The target is a sigma-70 family RNA polymerase sigma factor from Actinomycetes, or possibly one domain of it. Proteins of this family direct bacterial RNA polymerase to promoters. The binding site is a helical surface where aromatic and aliphatic side chains lie between charged ones.

Target sequence: MGDDEEHFSALFKQHYPDVVRFSARRTDPDQARDIAAETFLVAWRRFPELPDDPGDVLPWLYSVARKTIANQQRGDRRRLRLGARLRASSPAVISSDHAGGVVAALHIRDAMASLSPRDQETLQLVSWDGLDVSAAATVVGCTPRTFAVRLHRARRRLEHALAGGHAGEQAGQASPLSQQGLEMKGARS

Starting minibinder, 67 residues long: MFTEEELDKIKGYLEFAMETLVKYPEDSELHDLAFMAMKAIAKGEGDPDEIYEKGEKLIEKYEKKNA

This is the structural model for those sequences.
């Protein structure tokens, strides 16, 4: 129908840059464009399932992109140890920040890498994608309450990892505010 | 409805349109191309010759601008 096509066209124009950015934070540039295209193809095929509430559309699109990324990364996981992911592995995500942020970004990256995949995703949705708890819960398919619990625990585990082996005496502290600045500097780029 | 070769070409035009829209988000012809390609790929709708014709014209247009 013409109404559906115009509605979808408007959603595409409004959200396409966000879906590309979401994908680019998780994949290389060639894959990010492919993920975005596949996301909107899925959304068009499933148009009757799109949320009517405009505020819910972007989280729904992110949920589609998340699944698309996971599917492609499943295939890439088999090739990851063959160096396929390193092709044009530009440090563009990191190299956009020159000064002292590079050292801080490396510490945060190492700490993030030490966390479970679920904890990493939980933190990325909030910190990298700027989603609130409700929107991030939609993306991963859980309740906002469940996501809030996951987020709290993921942040505490990140704090412990950032304190590293130094924190024998400082263990168990939940003072993320000062460490928050350290955590977020590298992720901004 | 479309052959694999036709779909590969149409997907190429979709990817071109989506990438170019990042730089030129107000170009209605790019939006039209993206939407035509999406309908062809997702629903098997449309005329591949129309997609090819519009896609090639827009590729030429933007190759000149980006030169």
């Amino acid at each position: 129908m013409g109404d559906d096509e115009e509605h979808f066209s408007a959603l595409f124009k409004q959200h396409y840059p966000d879906v590309v950015r979401f994908s680019a934070r998780r994949t290389d540039p060639d894959q990010a464009r492919d993920i975005a295209a596949e996301t909107f193809l899925v959304a068009w095929r499933r148009f009757p399932e799109l949320p009517d509430d405009p505020g819910d559309v972007l989280p729904w699109l992110y949920s589609v992109a998340r699944k698309t990324i996971a599917n492609q990364q499943r295939g890439d996981r088999r090739r990851l140890r063959l160096g396929a992911r390193l092709r044009a592995s530009s440090p563009a995500v990191i190299s956009s920040d020159h000064a002292g942020g590079v050292v801080a970004a490396l510490h945060i990256r190492d700490a993030m890498a030490s966390l479970s995949p679920r904890d990493q995703e939980t933190l990325q949705l909030v910190s990298w994608d700027g989603l609130d708890v409700s929107a991030a819960a939609t993306v991963v398919g859980c309740t906002p309450r469940t996501f809030a619990v996951r987020l709290h625990r993921a942040r505490r585990r990140l704090e412990h990892a950032l304190a590293g082996g130094h924190a024998g005496e400082q263990a168990g502290q939940a003072s993320p505010l000062s460490q928050q600045g350290l955590e977020m500097k590298g992720a901004r780029s | 409805m479309f052959t694999e070769e036709e779909l590969d070409k149409i997907k190429g035009y979709l990817e071109f349109a989506m990438e170019t829209l990042v730089k030129y988000p107000e170009d209605s012809e790019l939006h039209d191309l993206a939407f035509m390609a999406m309908k062809a790929i997702a629903k098997g709708e449309g005329d591949p010759d129309e997609i090819y014709e519009k896609g090639e014209k827009l590729i030429e247009k933007y190759e000149k601008k980006n030169a």

On the target, F8, F12, Y16, A37, F40, L41 and W44 form a largely hydrophobic patch, bordered by E5, K13, R33, D34 and R45. The binder covers it with helices 1 and 2. Each new design is made from, and compared with, the working design, meaning the best one so far. All structures and outcomes here are computed predictions about the interface, not measurements.

According to the structural model, the first design, L14A+H31M, decreases binding to the target. In the starting binder, L14 on helix 1 rests against target A37 and L41, while H31 on helix 2 lies against target K13. Alanine probably leaves a gap where leucine was, but the new pose is uncertain and either substitution could be responsible. The starting sequence remains the working design.

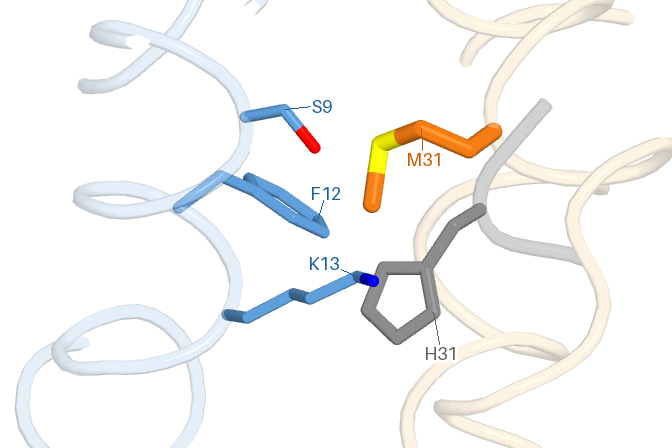
H31M beside target S9, F12 and K13, with the old side chain in gray, the new one in orange and target residues in blue. Throughout, dashed lines are the polar contacts of just the one model drawn; the description keeps to bonds found in a majority of the models.

The predicted outcome of H31Q+M38R is a large loss of binding. Binder M38, on helix 2, sits among target F8, F12, F40 and L41, where arginine's charge would be costly to bury. That is a plausible cause, though glutamine also alters the contact with target K13, and the new contacts cannot be assigned reliably. Neither substitution is kept.

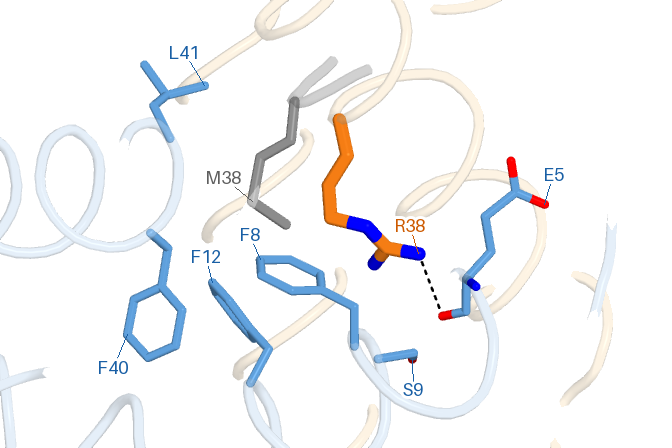
M38R with target E5, F8, S9, F12, F40 and L41.

Modelled affinity after A42E stands below that of the working design. Binder A42, on helix 2, touches target R45 and hydrogen bonds to it through the backbone. Glutamate next to arginine sounds attractive, but no dependable pose emerges to show a salt bridge. The longer, charged side chain may fit this close approach poorly, and alanine stays.

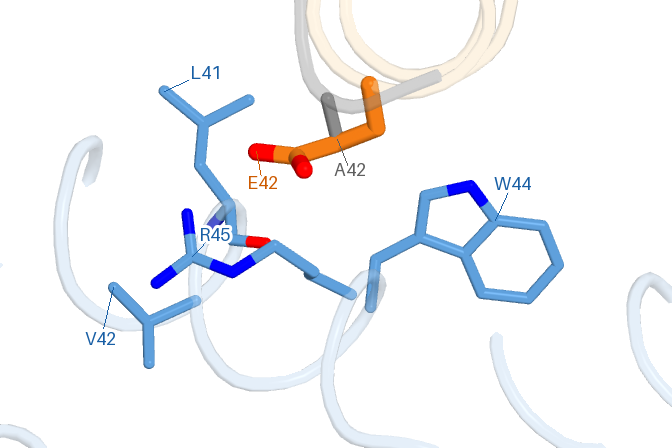
A42E near target L41, V42, W44 and R45.

Consider L14D, which is expected to worsen binding sharply. Here the binder's leucine is changed alone, so the loss belongs to this position. Although the new geometry is unclear, target A37 and L41 offer nothing to compensate a carboxylate for leaving water, which suggests that this spot needs a nonpolar partner. The substitution is dropped.

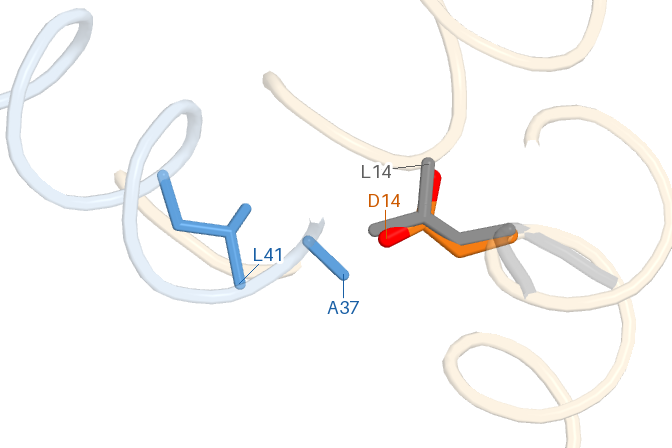
L14D laid onto the earlier design's pose, with target A37 and L41.

In the model, A34T+F35L decreases binding. Both residues belong to binder helix 2, where A34 meets target F12 and F35 lies against target E5, F8 and W44. Threonine may crowd the first contact and is less comfortable in a helix, while leucine gives up a broad aromatic face. The pose is unresolved and the two effects cannot be separated, and the pair is set aside.

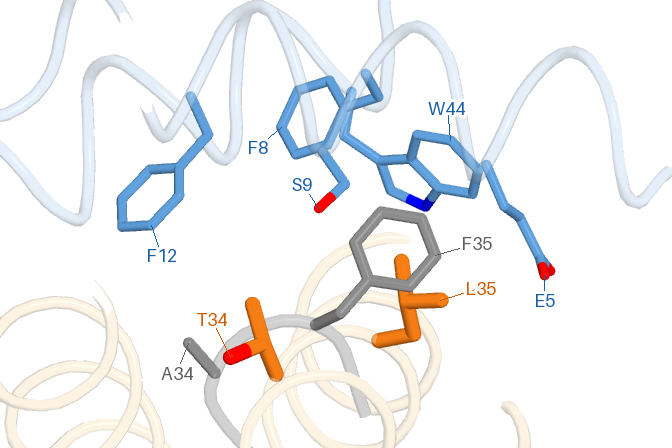
F35L and A34T with target E5, F8, S9, F12 and W44.

The computed result of M18Y+A42Y is a steep loss of binding. Binder M18 reaches from helix 1 to target F12, Y16, A37 and F40, and binder A42 sits close to target R45. A bulky, rigid ring could be hard to accommodate in place of either flexible methionine or tiny alanine, though there is no trustworthy structure to confirm a clash. The working design is unchanged.

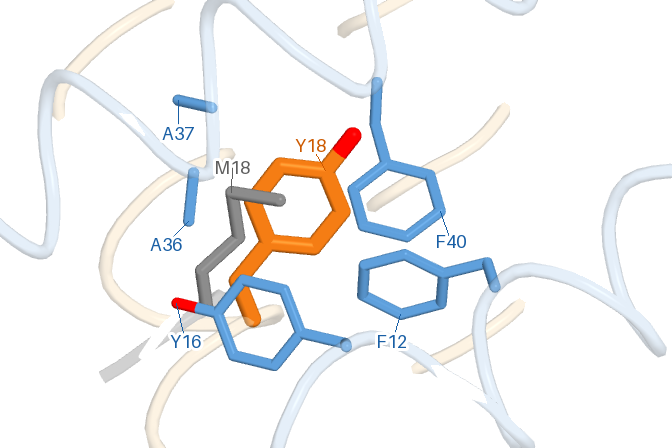
M18Y among target F12, Y16, A36, A37 and F40.

Predicted affinity after L14K+I41H falls far below that of the working design. Binder L14 and I41 converge on target L41 from helices 1 and 2. Making one charged and the other polar probably spoils this shared hydrophobic cover. The model cannot place the variant with confidence, and both original residues stay.

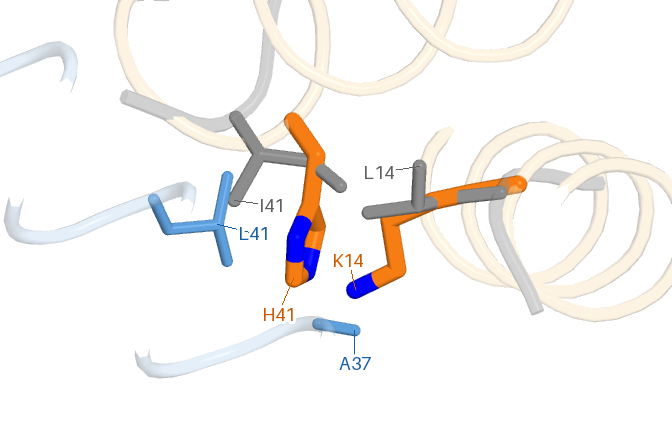
L14K and I41H with target A37 and L41.

Take M38I, which is predicted to improve binding. The binder's methionine touches target F8, F12, F40 and L41. Isoleucine keeps F8, F12 and L41, and exchanges F40 for W44. It preserves the hydrophobic character that arginine lacks, and its compact, branched shape may fit with less flexibility to lose on binding. M38I is carried into the working design.

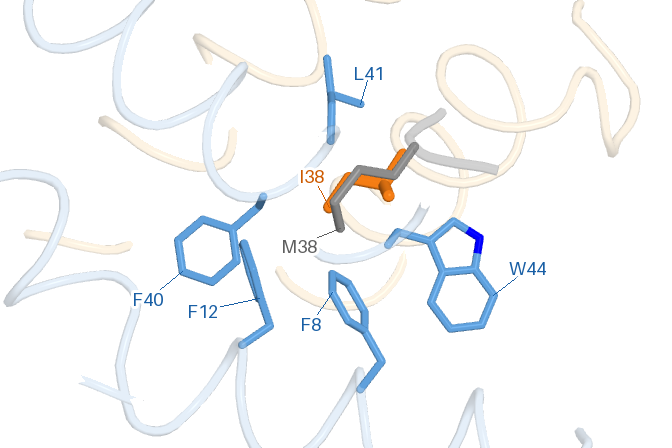
M38I with target F8, F12, F40, L41 and W44.

According to the model, H31D greatly decreases binding. Binder H31 lies against target K13, so an acid might seem a natural replacement, yet the complex no longer has a well-defined pose. Aspartate is short and a poor helix former, and losing the ring's packing surface may outweigh any charge attraction. It is not kept.

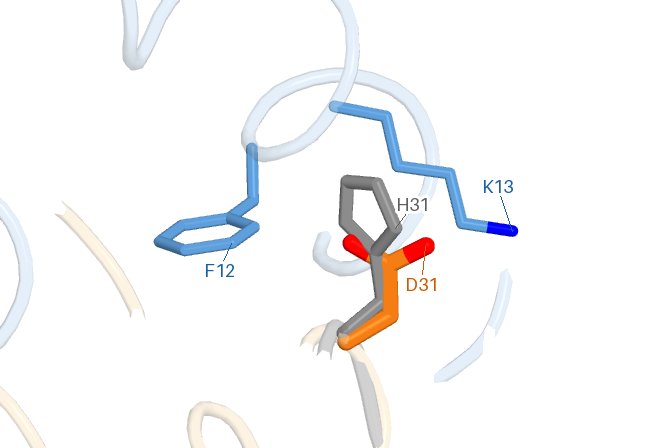
H31D beside target F12 and K13.

The expected outcome of E15Q+E45R is a large loss of binding. Binder E15, on helix 1, sits near target D34, and binder E45, in a loop, sits near target E5. On paper, both substitutions relieve repulsion between negative charges. The old contacts do not explain the result, and the new ones are too uncertain to help. Both glutamates remain.

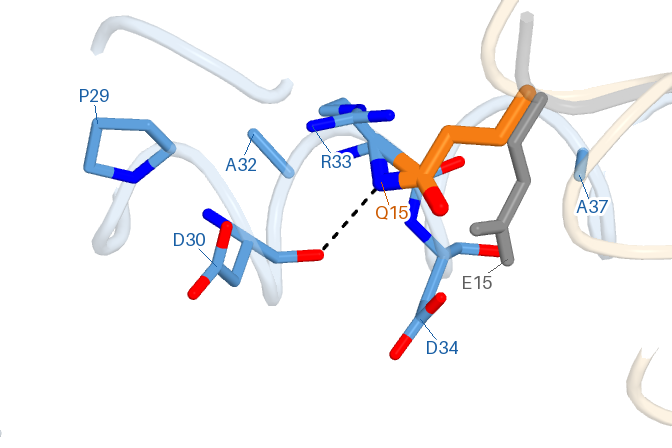
E15Q with target P29, D30, A32, R33, D34 and A37.

Computed affinity after M18E+E19K stands far below that of the working design. In that design, binder M18 contacts target F12, Y16, A36, A37 and F40, and its backbone hydrogen bonds to Y16. Its neighbor E19 forms a salt bridge with target R33. The variant has no reliable pose, but it would presumably put an acid in a hydrophobic hollow and a lysine beside an arginine. The pair is discarded.

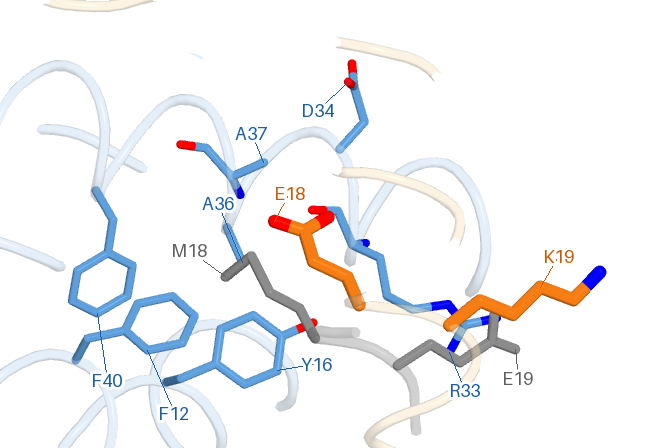
M18E and E19K with target F12, Y16, R33, D34, A36, A37 and F40.

Now consider M18E+A42E, which is predicted to worsen binding severely. Binder A42 only grazes target L41, W44 and R45 in the working design, whereas M18 is closely packed. That makes position 18 the stronger suspect, but A42E was unfavorable alone in the starting binder, and neither glutamate can be placed with certainty. Neither goes forward.

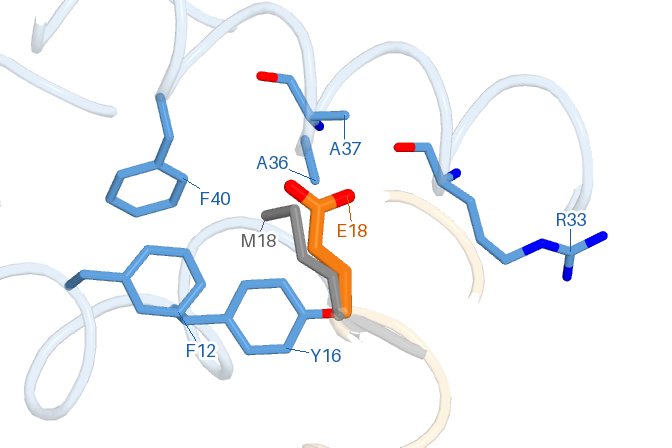
M18E laid onto the earlier design's pose, with target F12, Y16, R33, A36, A37 and F40.

In the structural model, K43M strongly decreases binding. Binder K43, on helix 2, leans on target W44. Lysine can offer an aromatic ring both a hydrocarbon chain and a positive charge, and methionine lacks the charge. That may be what matters, though the variant's arrangement is too doubtful to say. Lysine is retained.

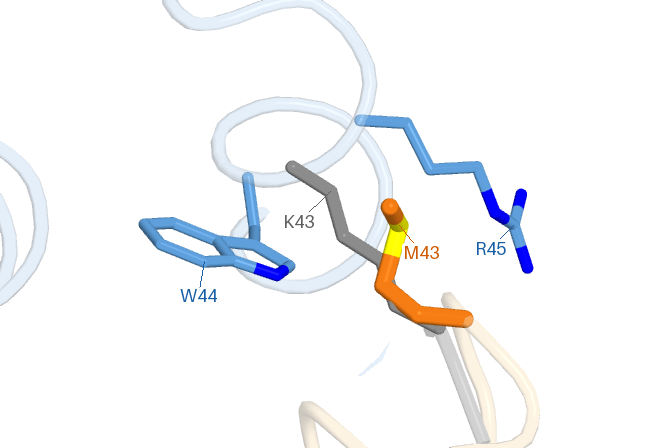
K43M next to target W44 and R45.

The modelled outcome of M18E alone is a large loss of binding. This substitution is therefore damaging without any change at binder positions 19 or 42. Again no clear pose results, and the likely cause is a charge forced into the hollow around target F12, Y16, A37 and F40. The working design keeps methionine.

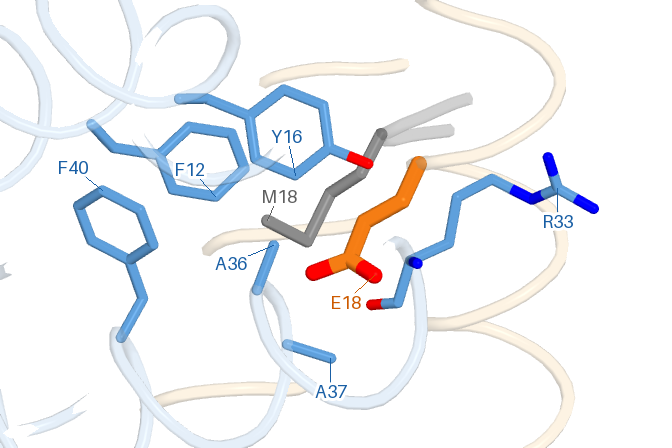
M18E with target F12, Y16, R33, A36, A37 and F40.

Predicted affinity after S28D+H31Y stands far above that of the working design. On binder helix 2, S28 has no consistent target contact, but D28 forms a salt bridge with target K13. Y31 keeps histidine's contact with K13 and extends to target F12 and Y16. Elsewhere, binder E45 gains a hydrogen bond to target W44, while binder M18 loses touch with target A36 and binder L21 with target F12. A ring at 31 with an acid at 28 seems to supply both packing and charge pairing, although neither substitution can be credited alone. Both are kept.

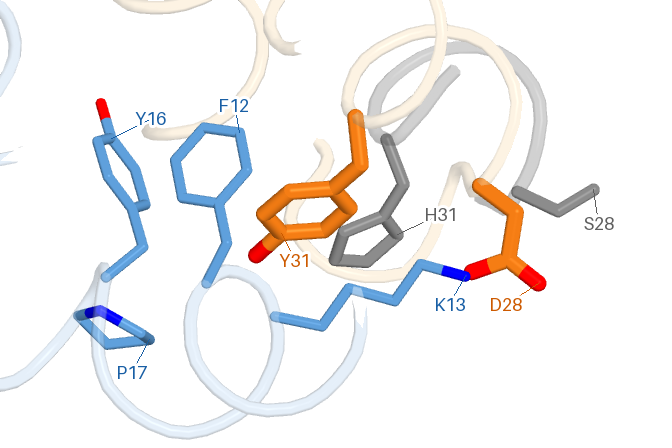
H31Y and S28D with target F12, K13, Y16 and P17.

The best design overall is S28D+H31Y+M38I. It has a confidently modelled interface and is predicted to bind far better than the start.

Its sequence is: MFTEEELDKIKGYLEFAMETLVKYPEDDELYDLAFMAIKAIAKGEGDPDEIYEKGEKLIEKYEKKNA

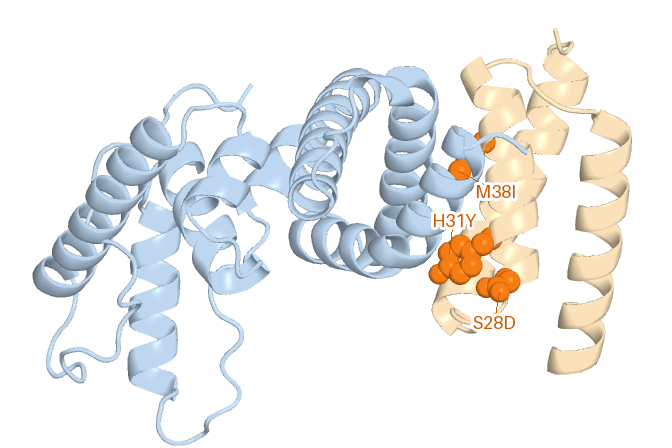
The whole final complex, with the target in pale blue, the binder in pale orange and side chains that differ from the start as orange spheres.

For this target, the predictions favor a binder with a closely fitted hydrophobic center. Binder L14 and I41 cover target L41, M18 fills the space by target F12, Y16 and A37, and I38 sits among target F8, F12, F40, L41 and W44. They also favor aromatic rings at binder positions 31 and 35 and small side chains at 34 and 42, though the evidence for Y31, A34 and F35 comes from paired substitutions.

Around that center, the favored design has well-placed charged side chains: an acid at binder position 28 for target K13, a lysine at 39 for target E5 and a lysine at 43, which in the final model lies against target W44 and hydrogen bonds to its backbone. The predictions argue against charges at binder positions 14 and 18, and probably 38, and against acids at 31 or 42, even with a positive target residue nearby. They also counsel caution about tidying away apparent repulsions, since the model much prefers binder E15 and E45 to the pair of replacements tried.